Interviewer: The target is the transcriptional regulator MraZ from Nitrospiraceae, possibly just one domain of it.

Target sequence: MFAGQYYCKIDEKGRFVVPSPIREEIETRGNNLMFLKGQDMPVSAYTNPEWVNILEKAKQSLDEDQRRLFMYHMVSEASGSEMDKAGRILIPGRLRKLIPVDEDQEVVVVGMFHRLEVWNPSEWRRFVHKNEETFEHNMGKIQSLL

Starting binder: DEAEERLVEVLADYARDEIDFFVKKHGWSALKKALEKSPFAGIVESADTEEDLESAILALLAEALSSSGFPPLQRLFSAFFRVLSGFSRQ

Structure prediction before any mutation:
Amino acid sequence: MFAGQYYCKIDEKGRFVVPSPIREEIETRGNNLMFLKGQDMPVSAYTNPEWVNILEKAKQSLDEDQRRLFMYHMVSEASGSEMDKAGRILIPGRLRKLIPVDEDQEVVVVGMFHRLEVWNPSEWRRFVHKNEETFEHNMGKIQSLL
Amino acid sequence: DEAEERLVEVLADYARDEIDFFVKKHGWSALKKALEKSPFAGIVESADTEEDLESAILALLAEALSSSGFPPLQRLFSAFFRVLSGFSRQ
């Protein structure tokens, strides 16, 4: 299960060093991340068993037409990247275009339970600020769950 | 290991569904023609029935996984659907 926010430098080839809190979970789950285009975020990433869980759940939950849309528009564009011996993962180049880096050459890797999300830092900050008032408004209810 | 076996099985199920859909819509002969000019020509050339092709695809996915892992397997599977997608738009 993934959690936390991690600012990672991205090198000239599009690789980032996987933060140690999430490295072991990737390593023990096939040492690979399956990347695909997100809906409300630029890029999402799943471990091998989580990727298989998604495929199986879609088979059980979607009707024939929905499954074909899923296959042709999401699954066919998914791409895997294995972690190297230095603990780095390459963000696939086709998906990297969705995360333009600025002069800082950084991405934000966000742990979201069953997935990672990879964001441009400025867009992540805008997303957080856009929702900050709503979050503070509902803080009492959220705190009662903790 | 367990995820690898599950991946092959679920991808084969998706491929079977697409083969069934394609044959119902365009026919077996059209399916063979669509695949003949693709990386799948060898397995479609030797397939006499839909069942033969489905079995050959399962074997191909299993071999690709055992020799190459998740990323190459996913790429192979995606290529299959792109070939059929190109035909369906004609």

Designer: All structures and binding outcomes here are computed predictions, not measurements.

Interviewer: The first variant is Glu18Arg+Phe70Ile. The binder's Glu18 makes a salt bridge with target Arg68 and a hydrogen bond with Tyr72, while its Phe70 rests on target Asn48 and Val52. Is this a better binder than the starting one?

Designer: No, it's predicted to be poorer. Arg18 only grazes Tyr72, and Ile70 trades Val52 for Asn32. Putting a positive charge near Arg68 may be costly, but the two changes can't be separated.

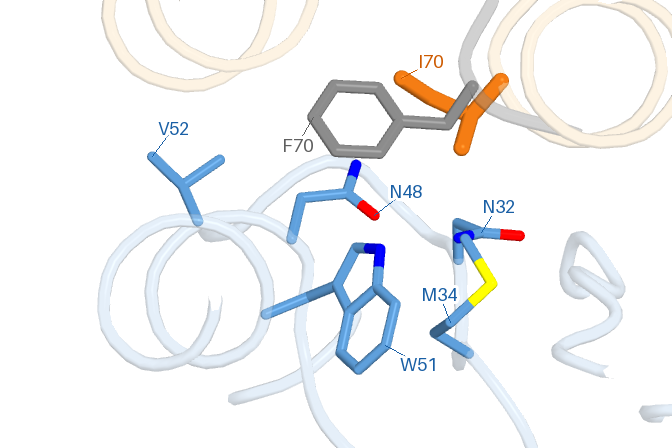
Phe70Ile beside target Asn32, Asn48 and Val52, with the old side chain gray, the new one orange and target residues blue. Dashes in these pictures mark polar contacts in a single prediction; a bond that most other predictions lack is treated as absent in the text.

Interviewer: In the binder's first helix, Arg6 lies against target Val52, hydrogen-bonds to Asn53 and pairs with Glu56. Does Arg6Asn help or hurt?

Designer: It hurts predicted binding. Asn6 hardly reaches Val52 and Glu56. It is probably too short to replace arginine, and it has no charge for the salt bridge.

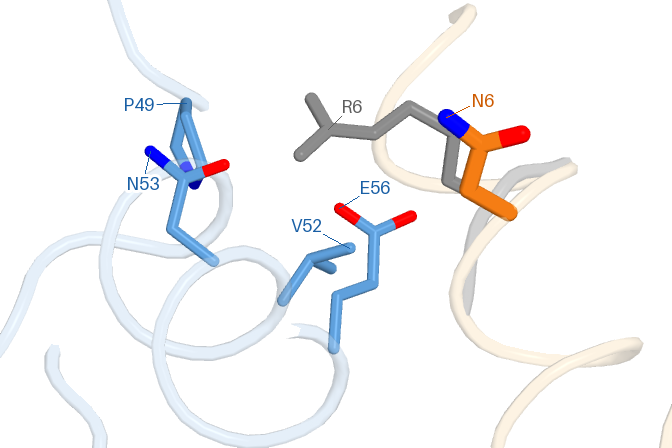
Arg6Asn with target Val52, Asn53 and Glu56.

Interviewer: The binder's Phe22 has no steady contact with the target. Is Phe22Leu something I'd regret ordering?

Designer: No, it improves predicted binding, and the parent sequence now carries it. Leu22 only brushes target Arg68, so the contacts don't explain the gain.

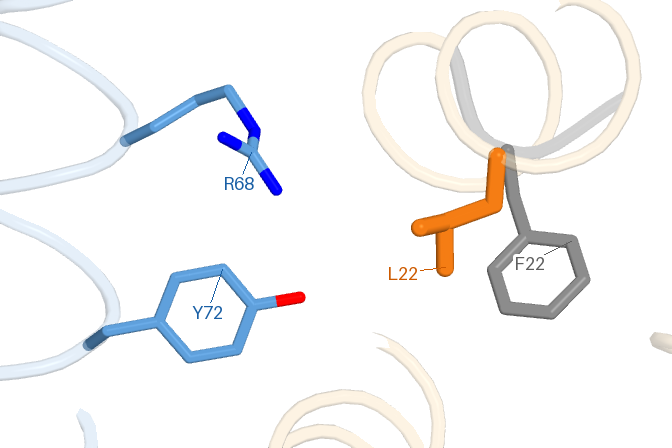
Phe22Leu with target Arg68 and Tyr72.

Interviewer: The binder's Tyr14 packs against target Leu55, Lys59 and Met71, and hydrogen-bonds to the backbone of the first two. Does Tyr14Ile weaken or strengthen the association?

Designer: It weakens it in the model. Ile14 keeps only Met71. Tyrosine likely suits this site because its ring spans the surface and its hydroxyl reaches the backbone.

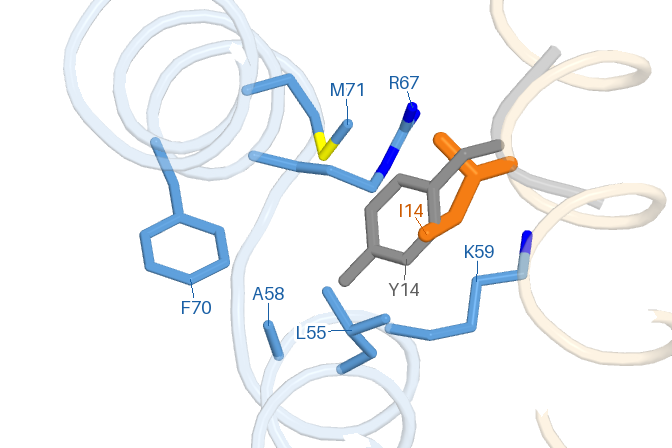
Tyr14Ile with target Leu55, Lys59 and Met71.

Interviewer: Arg6Glu+Tyr14Arg replaces both the arginine paired with target Glu56 and the tyrosine against Leu55, Lys59 and Met71. Would swapping to it improve our hit?

Designer: No, it's a large predicted setback, and the model can't place the binder reliably. Glu6 might repel Glu56 and Arg14 might repel Lys59, though either change could be responsible.

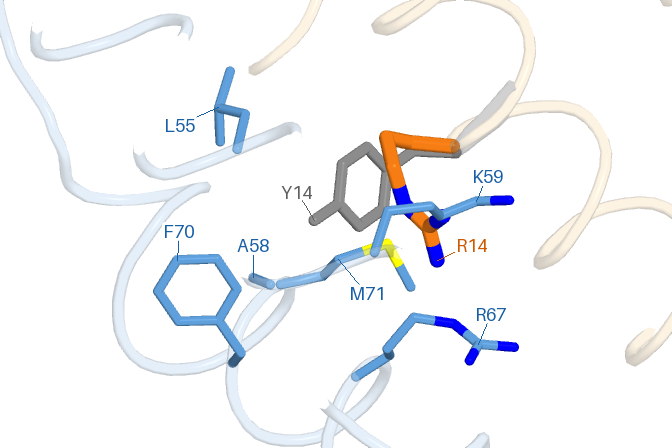
Tyr14Arg laid onto the earlier design's pose, with target Leu55, Lys59 and Met71.

Interviewer: The binder's Val10 sits on target Leu55 and Glu56, and Phe81, in its fifth helix, covers target Met71 and Tyr72. Say whether Val10Asp+Phe81Thr hurts or helps.

Designer: It hurts badly in the prediction, again leaving no trustworthy binding arrangement. Two hydrophobic side chains become small and polar, which plausibly undermines packing in both helices.

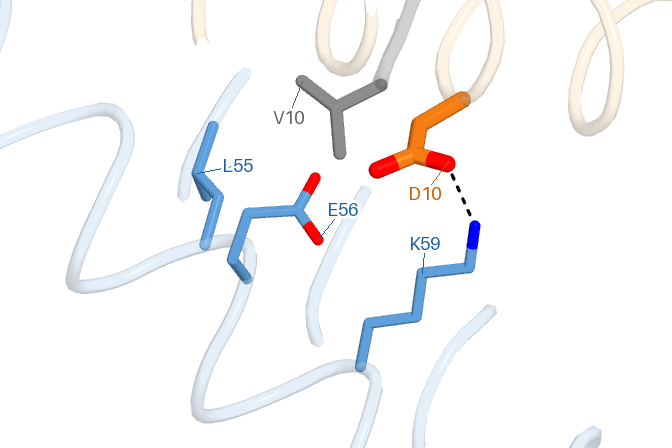
Val10Asp with target Leu55, Glu56 and Lys59.

Interviewer: The binder's Arg82 lies near another positive residue, target Arg94. Is the Arg82His variant a better binder than the parent sequence?

Designer: No, they're predicted to be on par, so Arg82 stays. His82 makes no lasting target contact, and removing the like-charge pairing apparently counts for little.

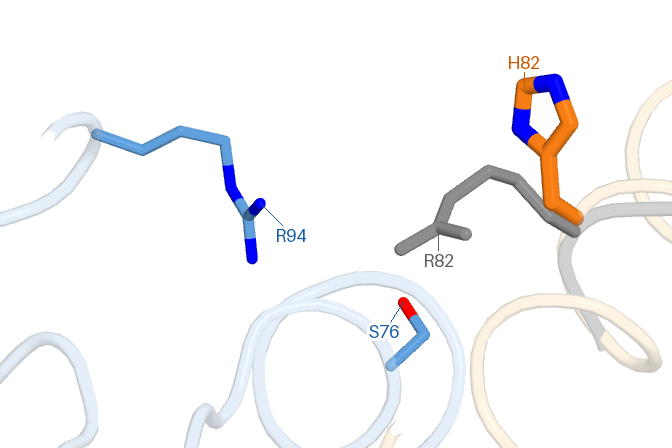
Arg82His with target Ser76 and Arg94.

Interviewer: The binder's Ala3 touches target Pro49, and Glu18 engages Arg68, Met71 and Tyr72. Does Ala3Leu+Glu18Asn help or hurt?

Designer: It hurts predicted binding a great deal. Leu3 reaches Asn48, Pro49 and Val52, but Asn18 loses the salt bridge and merely skims Arg68 and Tyr72. The binder's Ser88 also drops its hydrogen bond to Arg68. More contact at position 3 doesn't rescue the pair, and could itself mean crowding.

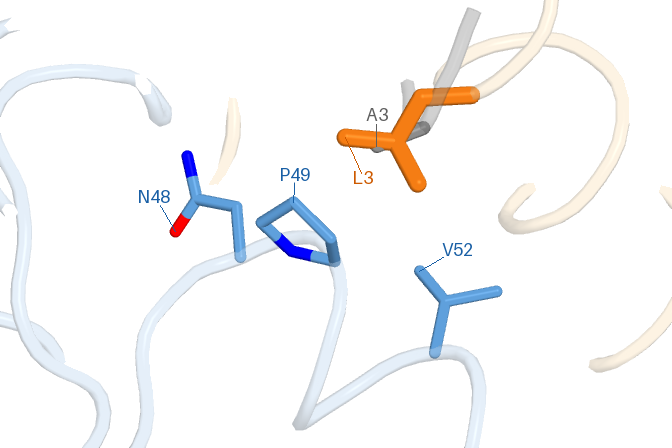
Ala3Leu with target Asn48, Pro49 and Val52.

Interviewer: Would I regret ordering Val10Ala+Phe21Val? The binder's Val10 contacts target Leu55 and Glu56, and Phe21 leans on Arg68.

Designer: Probably, since modelled binding gets worse. Ala10 retains only Leu55, while Val21 touches Glu64 and Arg68. Both side chains shrink, so looser packing is a reasonable guess, without singling out either.

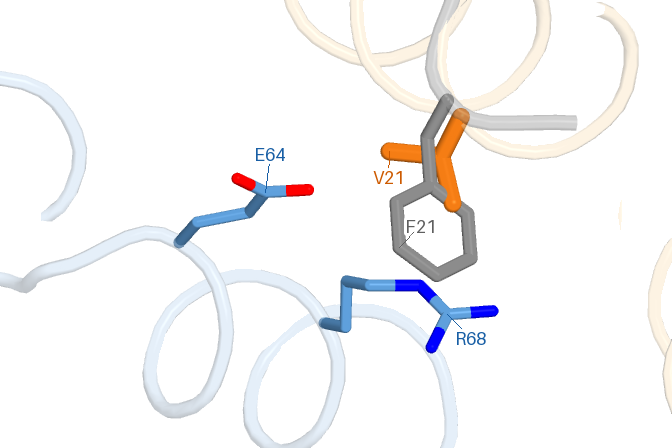
Phe21Val with target Glu64 and Arg68.

Interviewer: Glu18Ala alone replaces the glutamate that bonds to target Arg68 and Tyr72. Does it weaken or strengthen the association?

Designer: The predicted association weakens. Ala18 makes no stable contact, and the hydrogen bond from the binder's Ser88 to Arg68 goes too. That suggests Glu18 both binds Arg68 and holds it in place for another partner.

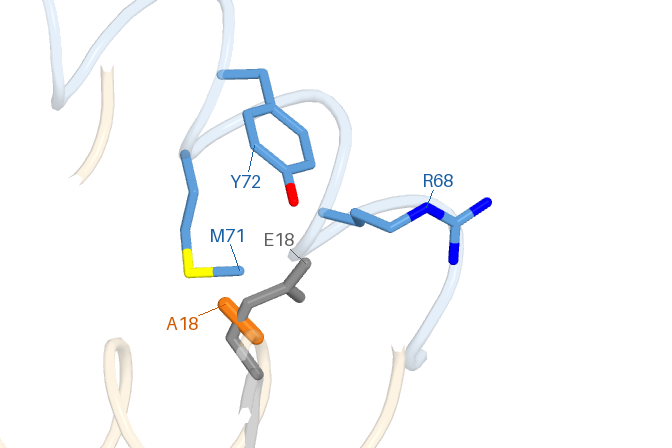
Glu18Ala with target Arg68, Met71 and Tyr72.

Interviewer: The binder's Asp17 forms a salt bridge with target Lys59. Would moving to Asp17Pro improve our hit?

Designer: No, it's a setback in the model. Pro17 has no consistent target contact, although the binder's Asp13 now touches Lys59. The cost could come from the lost salt bridge, from proline disturbing the helix, or both.

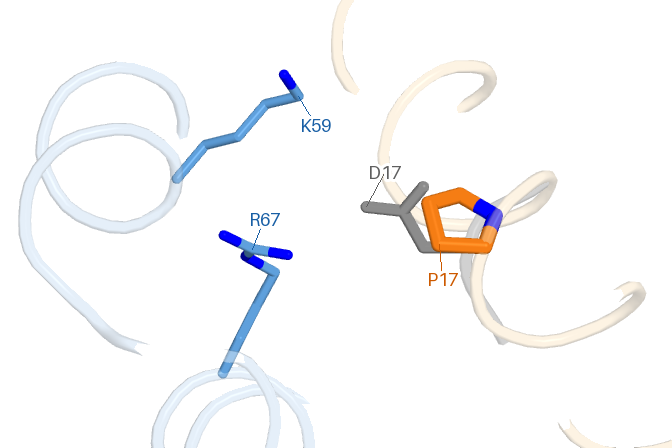
Asp17Pro with target Lys59 and Arg67.

Interviewer: The binder's Pro71, in the fifth helix, sits against target Asn32, Gly80 and Glu82. Say whether Pro71Val hurts or helps.

Designer: It helps predicted binding and joins Leu22 in the parent sequence. Val71 keeps Asn32 and Gly80 but leaves Glu82, and other contacts come and go. Replacing proline may let the helix settle differently, but the contacts give no clear reason.

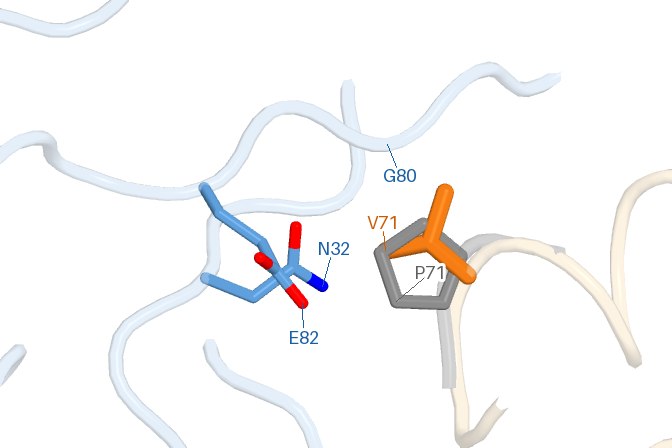
Pro71Val with target Asn32, Gly80 and Glu82.

Interviewer: Next is Phe81Lys, where the binder's ring covers target Met71 and Tyr72. Is that a better binder?

Designer: No, it's expected to be far poorer. Lys81 still touches both and adds Ser76, but the binder's Gln74 stops packing against Trp51 and Ser88 loses its bond to Arg68. Burying a charge on this largely hydrophobic patch is the likely penalty.

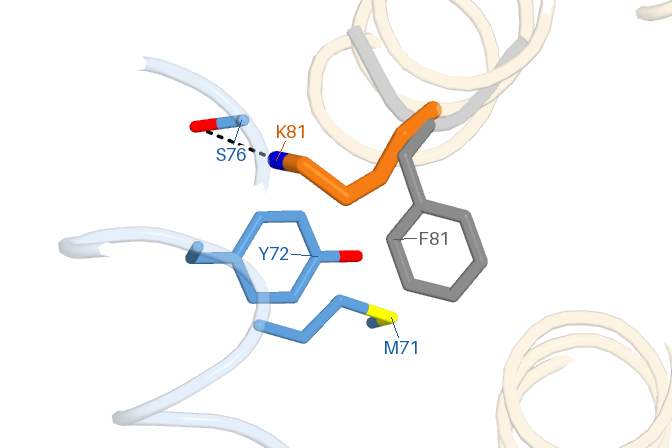
Phe81Lys with target Met71, Tyr72 and Ser76.

Interviewer: The binder's Ala3 now rests on target Asn48 and Pro49. Does Ala3Arg help or hurt?

Designer: It hurts severely, by prediction. Arg3 touches only Pro49. Together with the leucine variant, this hints that a small side chain fits best, though the contacts don't account for so large a drop.

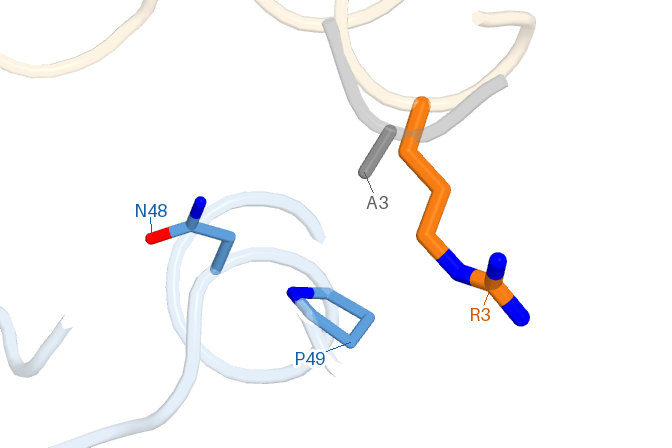
Ala3Arg with target Asn48 and Pro49.

Interviewer: The binder's Leu84 only just reaches target Tyr72. Is Leu84Phe an order I'd regret?

Designer: Probably, as computed binding worsens. Phe84 gets no better hold on Tyr72, while target Arg68 loses its packing with Glu18 and its hydrogen bond with Ser88. The larger ring may disturb those binder residues indirectly.

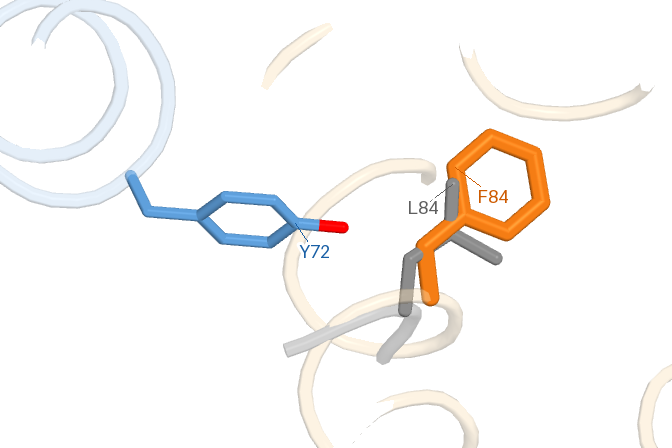
Leu84Phe with target Tyr72.

Interviewer: The binder's Glu18 both packs against and bonds to target Arg68 and Tyr72. Does Glu18Ile weaken or strengthen the association?

Designer: It's predicted to weaken it. Ile18 lies against Arg68, but the salt bridge, the Tyr72 hydrogen bond and the Ser88 bond to Arg68 all disappear. Hydrophobic bulk seems no substitute for the carboxylate.

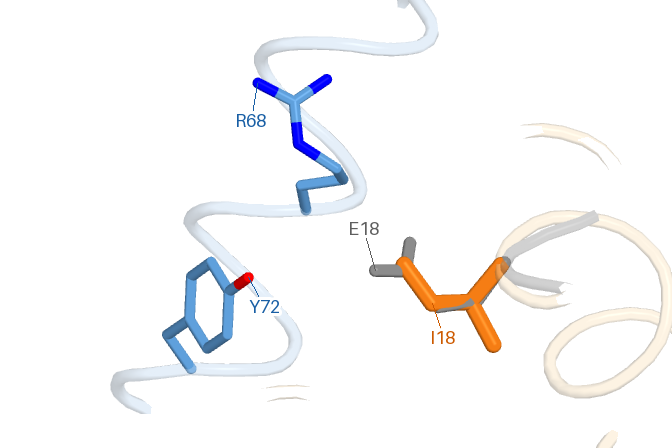
Glu18Ile with target Arg68 and Tyr72.

Interviewer: The binder's Leu22 grazes target Arg68, and Phe81 covers Met71 and Tyr72. Would swapping to Leu22Val+Phe81Trp improve our hit?

Designer: No, it's a lateral move in the prediction, so the parent sequence stays. Val22 has no regular target contact, Trp81 keeps only Met71, and Glu18 loses its hydrogen bond to Tyr72. Tryptophan seems tolerable, though the two changes might offset each other.

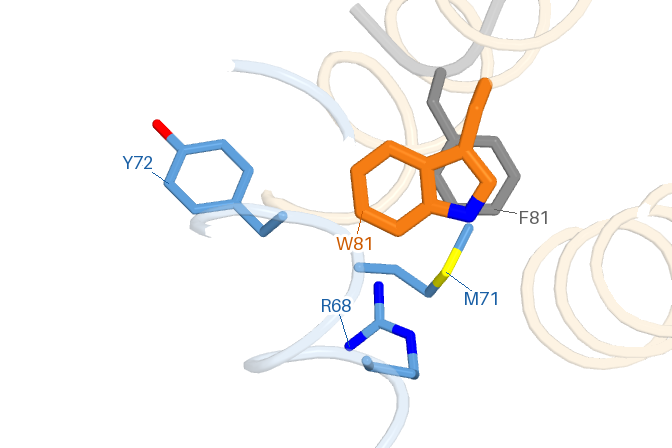
Phe81Trp with target Arg68, Met71 and Tyr72.

Interviewer: The binder's Ser78 touches target Ser76, one helical turn from Phe81 on target Met71 and Tyr72. Say whether Ser78Asn+Phe81Ile hurts or helps.

Designer: It helps predicted binding, and both changes are kept. Asn78 stays against Ser76 and hydrogen-bonds to the backbone of Val75, while Ile81 retains Met71 and Tyr72. The binder's Tyr14 also gains target Phe70, and Glu18 gains Met71. A new hydrogen bond alongside compact hydrophobic packing may explain it, but neither change is tested alone.

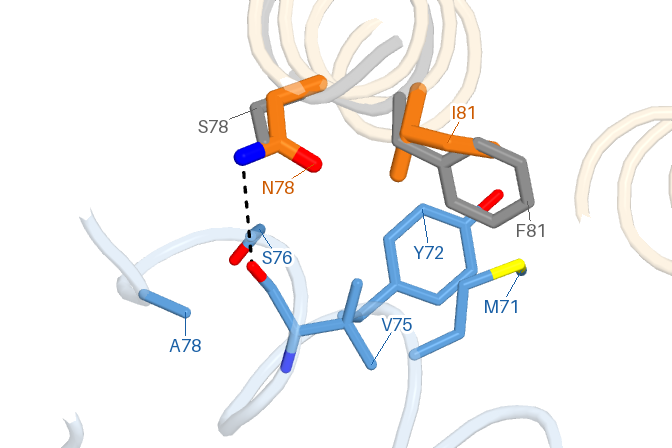
Ser78Asn+Phe81Ile with target Met71, Tyr72, Val75 and Ser76.

Interviewer: Which design comes out best overall?

Designer: That one, carrying Phe22Leu+Pro71Val+Ser78Asn+Phe81Ile. Its interface is confidently modelled, and it's predicted to bind far better than the starting design.

Final binder: DEAEERLVEVLADYARDEIDFLVKKHGWSALKKALEKSPFAGIVESADTEEDLESAILALLAEALSSSGFVPLQRLFNAFIRVLSGFSRQ

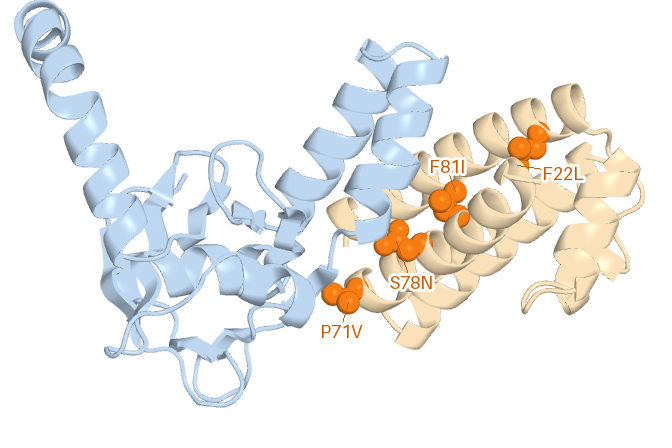
The whole final complex, with the target pale blue, the binder pale orange and side chains that differ from the start as orange spheres.

Interviewer: So what does this target want from a binder?

Designer: The predictions favor two binder helices that combine hydrophobic packing with matched charges. In the first helix, that means Arg6 opposite target Glu56, Asp17 opposite Lys59 and Glu18 opposite Arg68 and Tyr72. Tyr14 supplies a ring and a hydroxyl for the site around Leu55, Lys59 and Met71. Position 3 appears best kept small, and leucine beats phenylalanine at 22. Val10 and Phe21 look worth keeping, though they change only in paired variants.

In the fifth helix, the models favor valine over proline at 71, and Asn78 by the target's Val75 backbone together with hydrophobic Ile81 on target Met71 and Tyr72. The binder's Phe70 and Gln74 sit around target Met34 and Trp51, and Phe77 on Met71 and Val75, but their individual worth is untested.

The predictions argue against removing or reversing the paired charges, replacing Tyr14, putting proline at 17, adding bulk at 3 or 84, and placing a charge at 81.